# Tuning a minibinder against holo-[acyl-carrier-protein] synthase

The target is bacterial holo-[acyl-carrier-protein] synthase: MIIGIGNDIFEVTRMKRELERDGESLKRQLFTPREIVYCESKRYPERHFAARFAAKEALLKALSTGLTTEMSWHEVEIQNKQNGQPFFMLSGKILETANRLGANKLFLSLSHTEEWASANVILES

The starting binder has 63 residues: QDYFYFGDDEDENRPFTKKEVKEFLEEIAEYMAEFYGNMTEEEAYEILKEELKEYGVKIVDDQ

The predicted pose of the binder on its target:
Amino acid sequence: MIIGIGNDIFEVTRMKRELERDGESLKRQLFTPREIVYCESKRYPERHFAARFAAKEALLKALSTGLTTEMSWHEVEIQNKQNGQPFFMLSGKILETANRLGANKLFLSLSHTEEWASANVILES
Amino acid sequence: QDYFYFGDDEDENRPFTKKEVKEFLEEIAEYMAEFYGNMTEEEAYEILKEELKEYGVKIVDDQ
């Protein structure tokens, strides 16, 4: 049974601008080491950073929560399966929230263009 | 048509020189070791190096 759905769209150029302005500080605030390695291995890293951030926002919307003071962006990590399929690895308070809601299956779809990144999340019991 | 779904497509990866791979991974390995707190920078470096190989990143000569 579907118990949550979330969507988010994020501007790629905004991600690029924010990461350039704040440098390594913002990047490490939003993303895990593994996410940084993945994104920066790509020809257009900003598209992949924007897509991952959109995915994190979409997940919070699906959980019907914002990022509280007890949560960190690192508690949501996007990894890729061998076939390239993105998936969530959750930890901390965000994992506890998902478990409390009975979200046993998480589905993630990512898309991006030069200008926009989009993420869709479905939570299933 | 403007949407791309990325899998193991080497054309999307940027090429790295051997020097670039070393510098890139050393910086992130320091972060990873601090982030997890349960591994050394050397252990983190080897993990990240393996991940780059799994992504199909091409390594070219320093020129």

The site centers on target residues R28 to Y44, where nonpolar P33, I36 and V37 lie among charged neighbors, with target H74 nearby. Two binder helices cover this patch, and a binder loop runs along target E40 to R43.

All structures and binding effects here are model predictions, not experimental findings. Each variant is compared with the baseline, the best design so far. Residues belong to the binder unless identified as the target's.

## 1. D2T, Y5V and E51K

Q: Do these mutations reduce the binder's affinity for the target?

A: Yes, predicted affinity falls sharply, and no reliable pose emerges. Loop residues D2 and Y5 make little or no contact, whereas E51 in helix 2 forms a salt bridge with target R34. Lysine could repel that arginine, though its effect is not isolated.

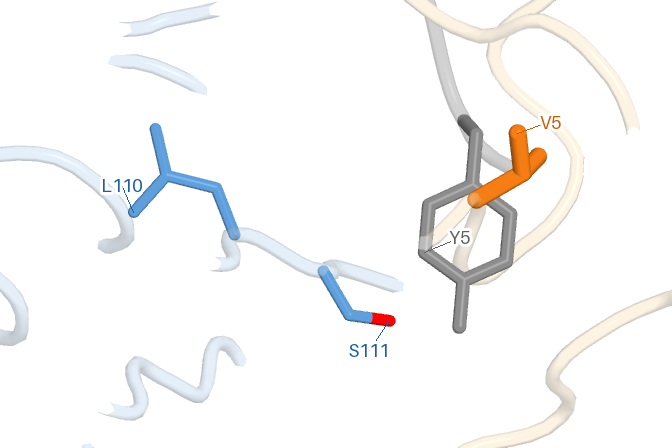
Y5V beside target L110 and S111, with the old side chain gray, the new one orange and target residues blue. Dashes in these pictures mark polar contacts in a single prediction; a bond that most other predictions lack is treated as absent in the text.

## 2. E27N

Q: Would you expect E27N to help the binder engage the target?

A: No, modelled engagement seems unaffected. In helix 1, asparagine removes a negative charge near target E24 and hydrogen-bonds to target R28. That attractive chemistry brings no clear gain, so E27 stays.

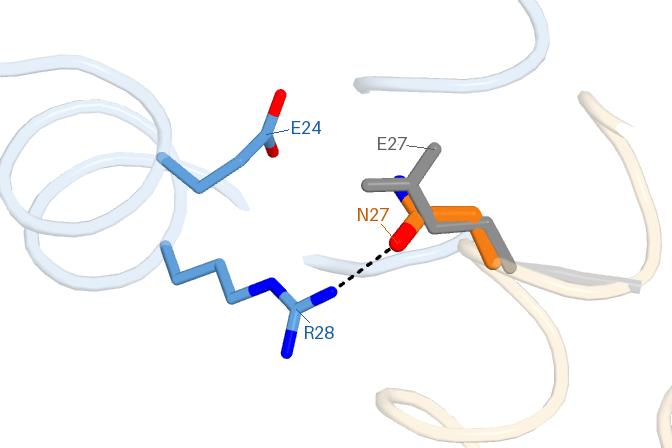
E27N with target E24 and R28.

## 3. Y31T

Q: True or false: relative to the baseline, Y31T would favor binding.

A: False; it is predicted to disfavor binding strongly. From helix 1, Y31 rests against target R28, T32, P33 and I36, and hydrogen-bonds to target H74 and the backbone of target R28 and F31. Threonine is probably too short to reach these partners, and the binder finds no dependable placement.

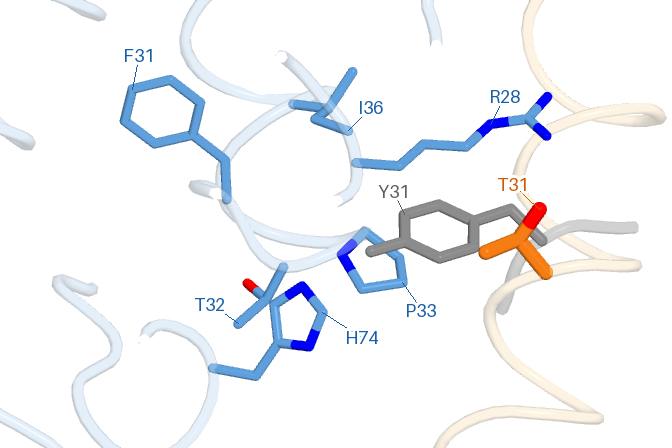
Y31T among target R28, F31, T32, P33, I36 and H74.

## 4. F4Y

Q: Does F4Y make the binder stickier?

A: No, it is computed to be about equally sticky. Neither ring at this loop position holds a lasting target contact, so the added hydroxyl presumably has little to do.

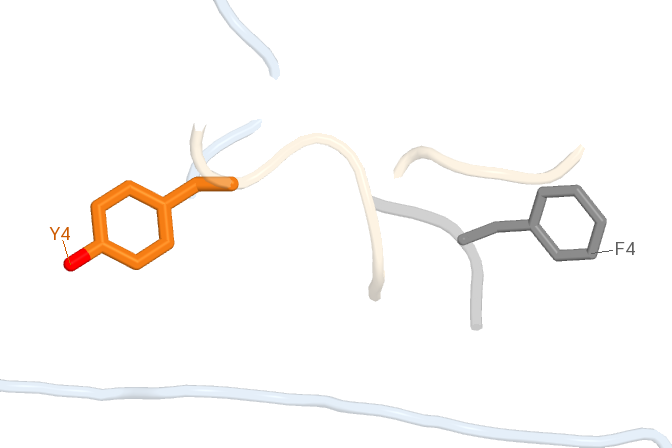
F4Y, with the old binder overlaid on the new pose and no target residue near enough to draw.

## 5. F6L, E27A and Y31A

Q: Would these mutations tighten or loosen the grip on the target?

A: Loosen it greatly, the prediction says, leaving no trustworthy pose. Loop residue F6 has no stable partner, and position 27 has already tolerated losing its charge. Removing the Y31 ring and hydroxyl is the likeliest cause.

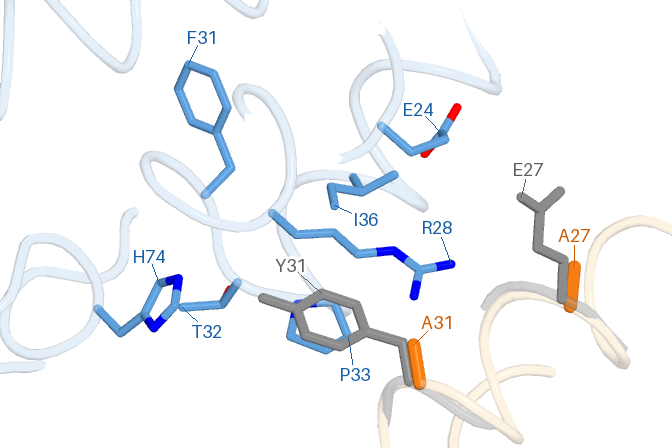
Y31A and E27A near target E24, R28, P33 and H74.

## 6. Y5M, E27Y and M32F

Q: Does this combination reduce affinity?

A: No, predicted affinity seems steady. M5 only brushes target L110, Y27 lies against and hydrogen-bonds to target E24, and F32 in helix 1 keeps methionine's contacts with target P33 and R34. Y36 also reaches target P33 and E77, yet the extra contacts bring no evident benefit.

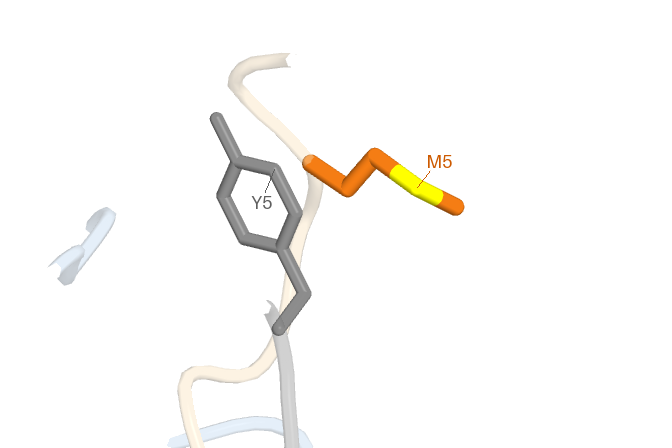
Y5M, with the old binder overlaid on the new pose and no target residue within drawing range.

## 7. Y31L

Q: Would you expect Y31L to help engagement?

A: No, it is expected to hinder engagement severely. Leucine still touches target R28 and P33 but loses tyrosine's hydrogen bonds and its contacts with target T32 and I36. F35 also leaves target T32. Nonpolar bulk alone appears insufficient here.

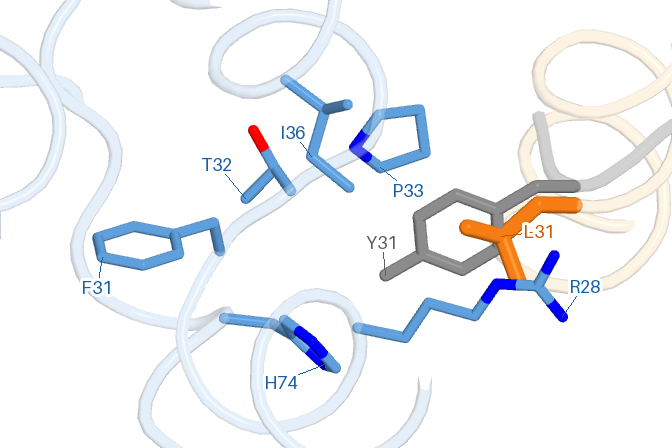
Y31L among target R28, F31, T32, P33, I36 and H74.

## 8. D2E, E12R and R14Q

Q: True or false: these loop mutations would favor binding.

A: False; modelled binding is much weaker. Position 12 loses its backbone hydrogen bond with target R43, position 14 its bonds to target E40 and S41, and N13 its bond to target K42. Position 2 stays free. New packing, including Q14 against target R43 and D11 against target Y44, apparently cannot replace the loop's pairing.

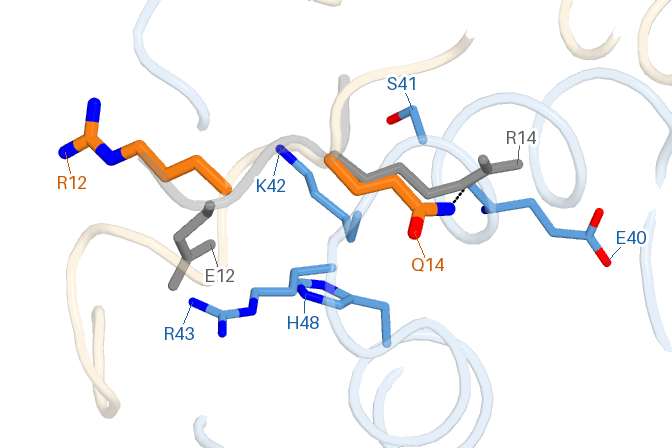
R14Q and E12R with target E40 to R43 and H48.

## 9. L48N

Q: Does L48N make the binder stickier?

A: No, predicted stickiness is about the same. In helix 2, asparagine sits against target V37 just as leucine does, suggesting that this position need not be strongly nonpolar.

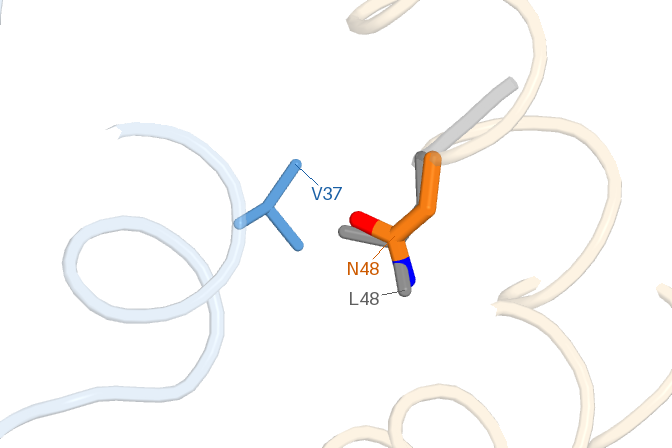
L48N beside target V37.

## 10. E12A, L52V and Y55R

Q: Would these mutations tighten or loosen the grip?

A: Loosen it, by prediction. A12 keeps the backbone bond to target R43. In helix 2, however, V52 only grazes target V37, and R55 trades packing on that valine for a hydrogen bond to its backbone, while still touching target Y38. Poorer coverage of the valine may explain the loss.

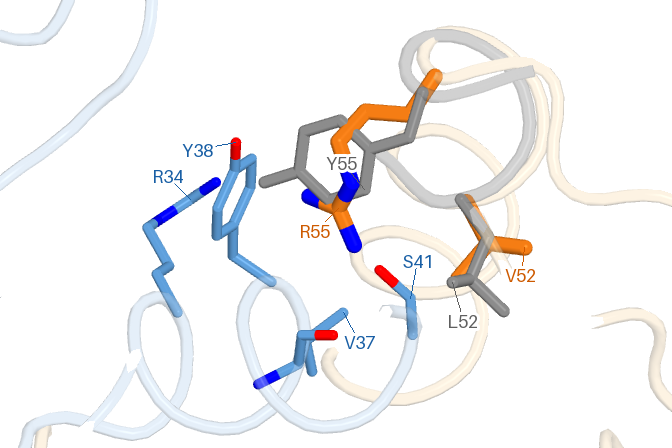
Y55R and L52V with target R34, V37, Y38 and S41.

## 11. L52G

Q: Does L52G reduce affinity?

A: Yes, computed affinity decreases. Glycine has no side chain to lay against target V37, and new contacts elsewhere, such as a Y36 hydrogen bond to target R34, do not compensate. The lost packing probably matters, though glycine may also destabilize helix 2.

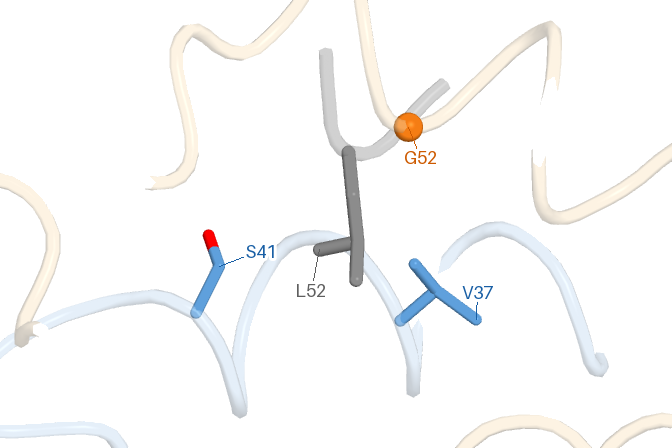
L52G near target V37 and S41.

## 12. F6H

Q: Would you expect F6H to help engagement?

A: No, predicted engagement hardly moves. Phenylalanine has no regular partner here, and histidine merely skims target S109 and L110, probably too lightly to matter.

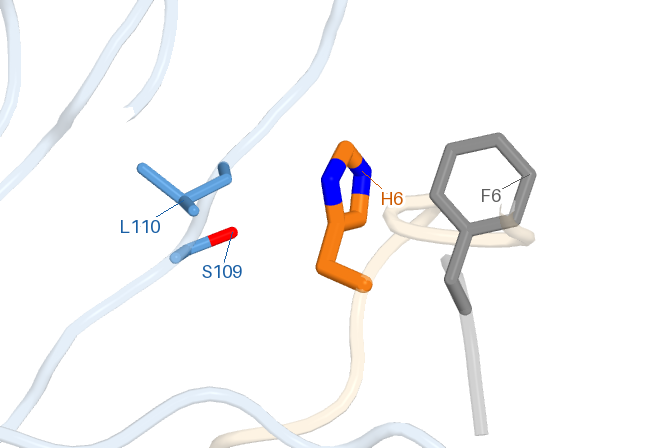
F6H near target S109 and L110, with the old binder overlaid on the new pose.

## 13. Y3R

Q: True or false: Y3R would favor binding.

A: False; modelled binding is essentially unaffected. Neither side chain at this loop position settles against the target, and a new hydrogen bond from D8 to target H48 brings no clear advantage. The starting design is still the baseline.

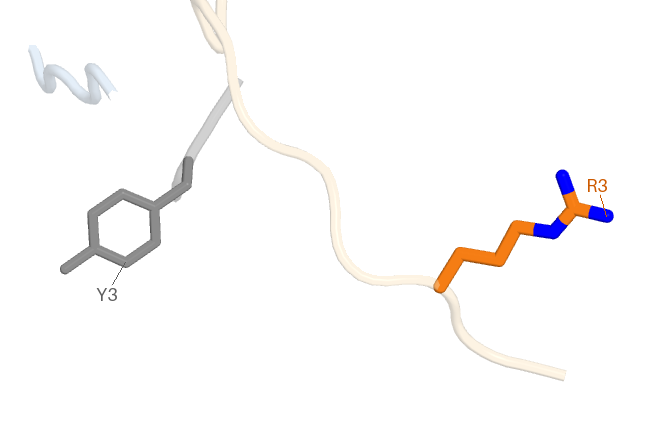
Y3R, with the old binder overlaid on the new pose and no target residue close enough to show.

## 14. I28V

Q: Does I28V make the binder stickier?

A: Yes, it is predicted to be stickier, and I28V joins the baseline. One carbon smaller, valine keeps this helix 1 position against target P33 and V37 but gives up target I36, while M32 leaves target R34. Valine may fit more comfortably, but the contacts alone do not explain the gain.

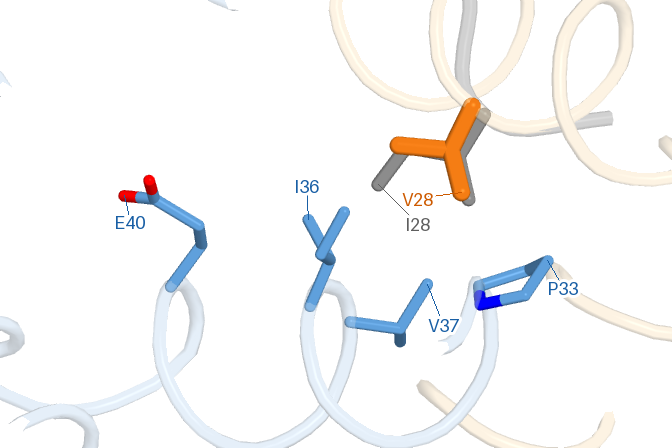
I28V with target P33, I36, V37 and E40.

## 15. E10T, F24V and E27R

Q: Would these mutations tighten or loosen the grip?

A: Loosen it, in the model, so none is kept. T10 in the loop settles against target G84, and R27 forms salt bridges with target E24 and E40, though it nears the positive target K27. Shrinking F24 in helix 1 removes its packing against target V37 and most of that against target E40, which may outweigh the new attractions.

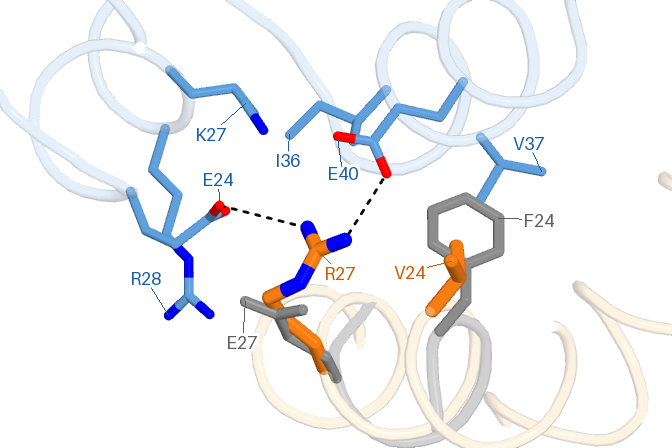
E27R and F24V with target E24, K27, R28, I36, V37 and E40.

## 16. F4N, E12D and F35L

Q: Do these mutations reduce affinity?

A: No, predicted affinity increases, and all three enter the baseline. Position 4 remains unengaged, and D12 preserves the backbone bond to target R43. In helix 1, L35 retains target P33 and H74 but releases target T32. F24 now reaches target I36 and Y36 meets target P33, while Y5 leaves target P86. The helix may seat better, but no single mutation can take the credit.

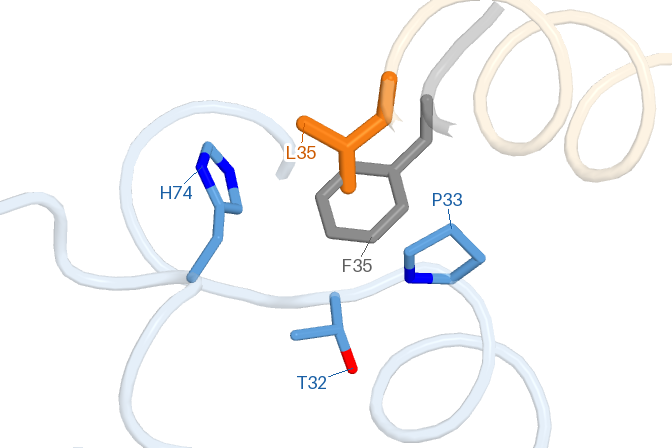
F35L with target T32, P33 and H74.

## 17. N4R, F6Y and Y36W

Q: Would you expect these mutations to help engagement?

A: No, they are expected to hinder it, and the baseline stands. R4 grazes target S111 and H112, and position 6 moves from skimming target G84 to P86 to resting on target S111. In helix 1, W36 touches target T32 as well as P33. These contacts offer no clear reason for the decline.

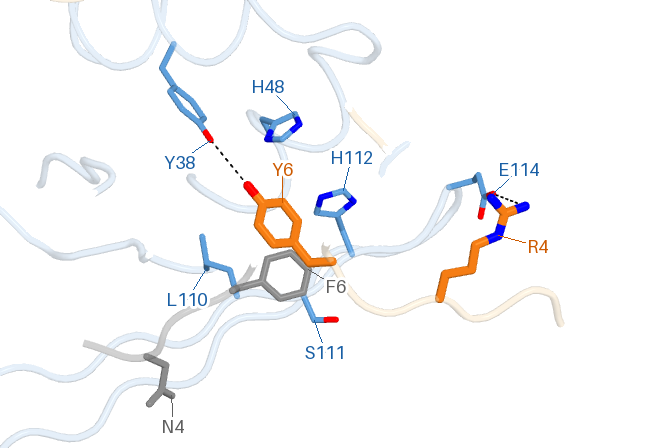
F6Y and N4R near target L110, S111 and H112, with the old binder overlaid on the new pose.

## 18. D12K, Y31F and E51N

Q: True or false: relative to the baseline, these mutations would favor binding.

A: False; predicted binding is far weaker, with no convincing pose. Phenylalanine lacks Y31's hydrogen-bonding hydroxyl, N51 cannot form a salt bridge with target R34, and K12 brings positive charge near target R43. Any of these could contribute.

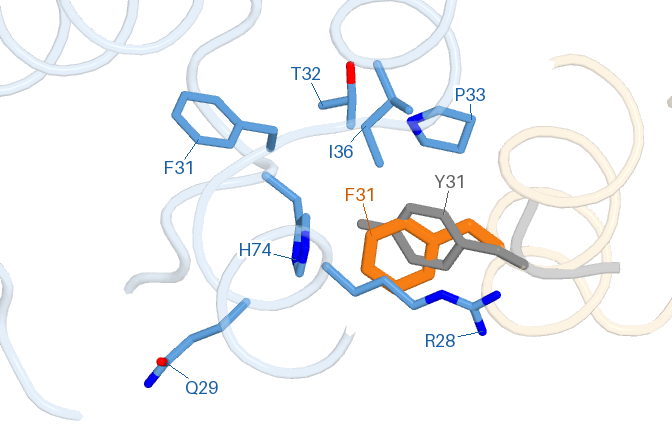
Y31F near target R28, F31, P33 and H74, with the variant overlaid on the earlier design's pose.

## 19. F6Y

Q: Does F6Y alone make the binder stickier?

A: No, it is modelled as about equally sticky and is not kept. Tyrosine turns a light touch on target G84, Q85 and P86 into fuller packing without evident benefit. This suggests that the loss in variant 17 involves N4R, Y36W or the combination.

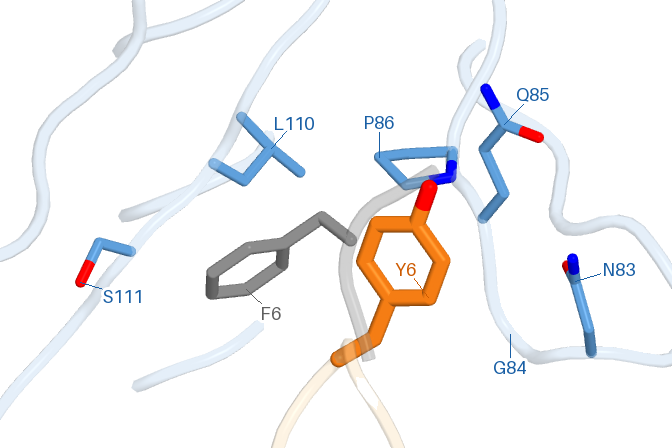
F6Y with target N83 to P86, L110 and S111.

## What this target wants

The best design carries F4N, E12D, I28V and F35L. It has a confidently modelled interface and is predicted to bind far better than the starting binder.

Its sequence is: QDYNYFGDDEDDNRPFTKKEVKEFLEEVAEYMAELYGNMTEEEAYEILKEELKEYGVKIVDDQ

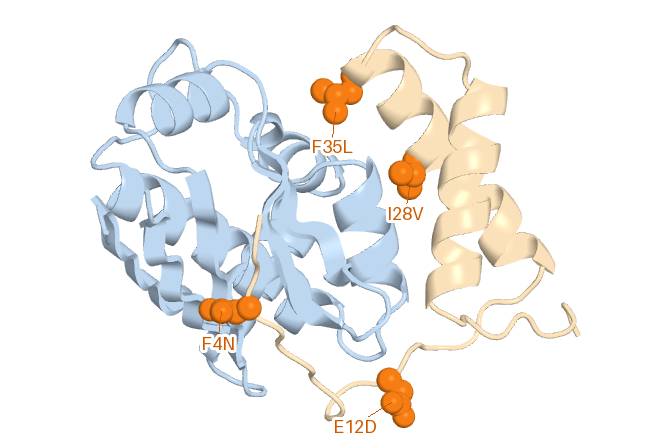
The whole final complex, with the target pale blue, the binder pale orange and side chains that differ from the start as orange spheres.

The predictions favor tyrosine at position 31, where ring packing combines with hydrogen bonds to target H74 and the target backbone. Every variant replacing it fares far worse.

They also favor nonpolar cover over target P33, I36 and V37, supplied by F24, V28, M32, L35, Y36, L52 and Y55. Fit seems to matter more than size: valine beats isoleucine at 28, and leucine serves at 35, whereas variants that shrink 24 or 52 lose ground.

Around that core, the predictions support preserving the backbone pairing of positions 12 and 14 with target R43 and S41, and an acidic residue at 51 facing target R34. Positive charge at 12 or 51 looks best avoided, although this evidence comes from combined mutations. Single changes at 3, 4, 6, 27 and 48 make little predicted difference, even when they add contacts.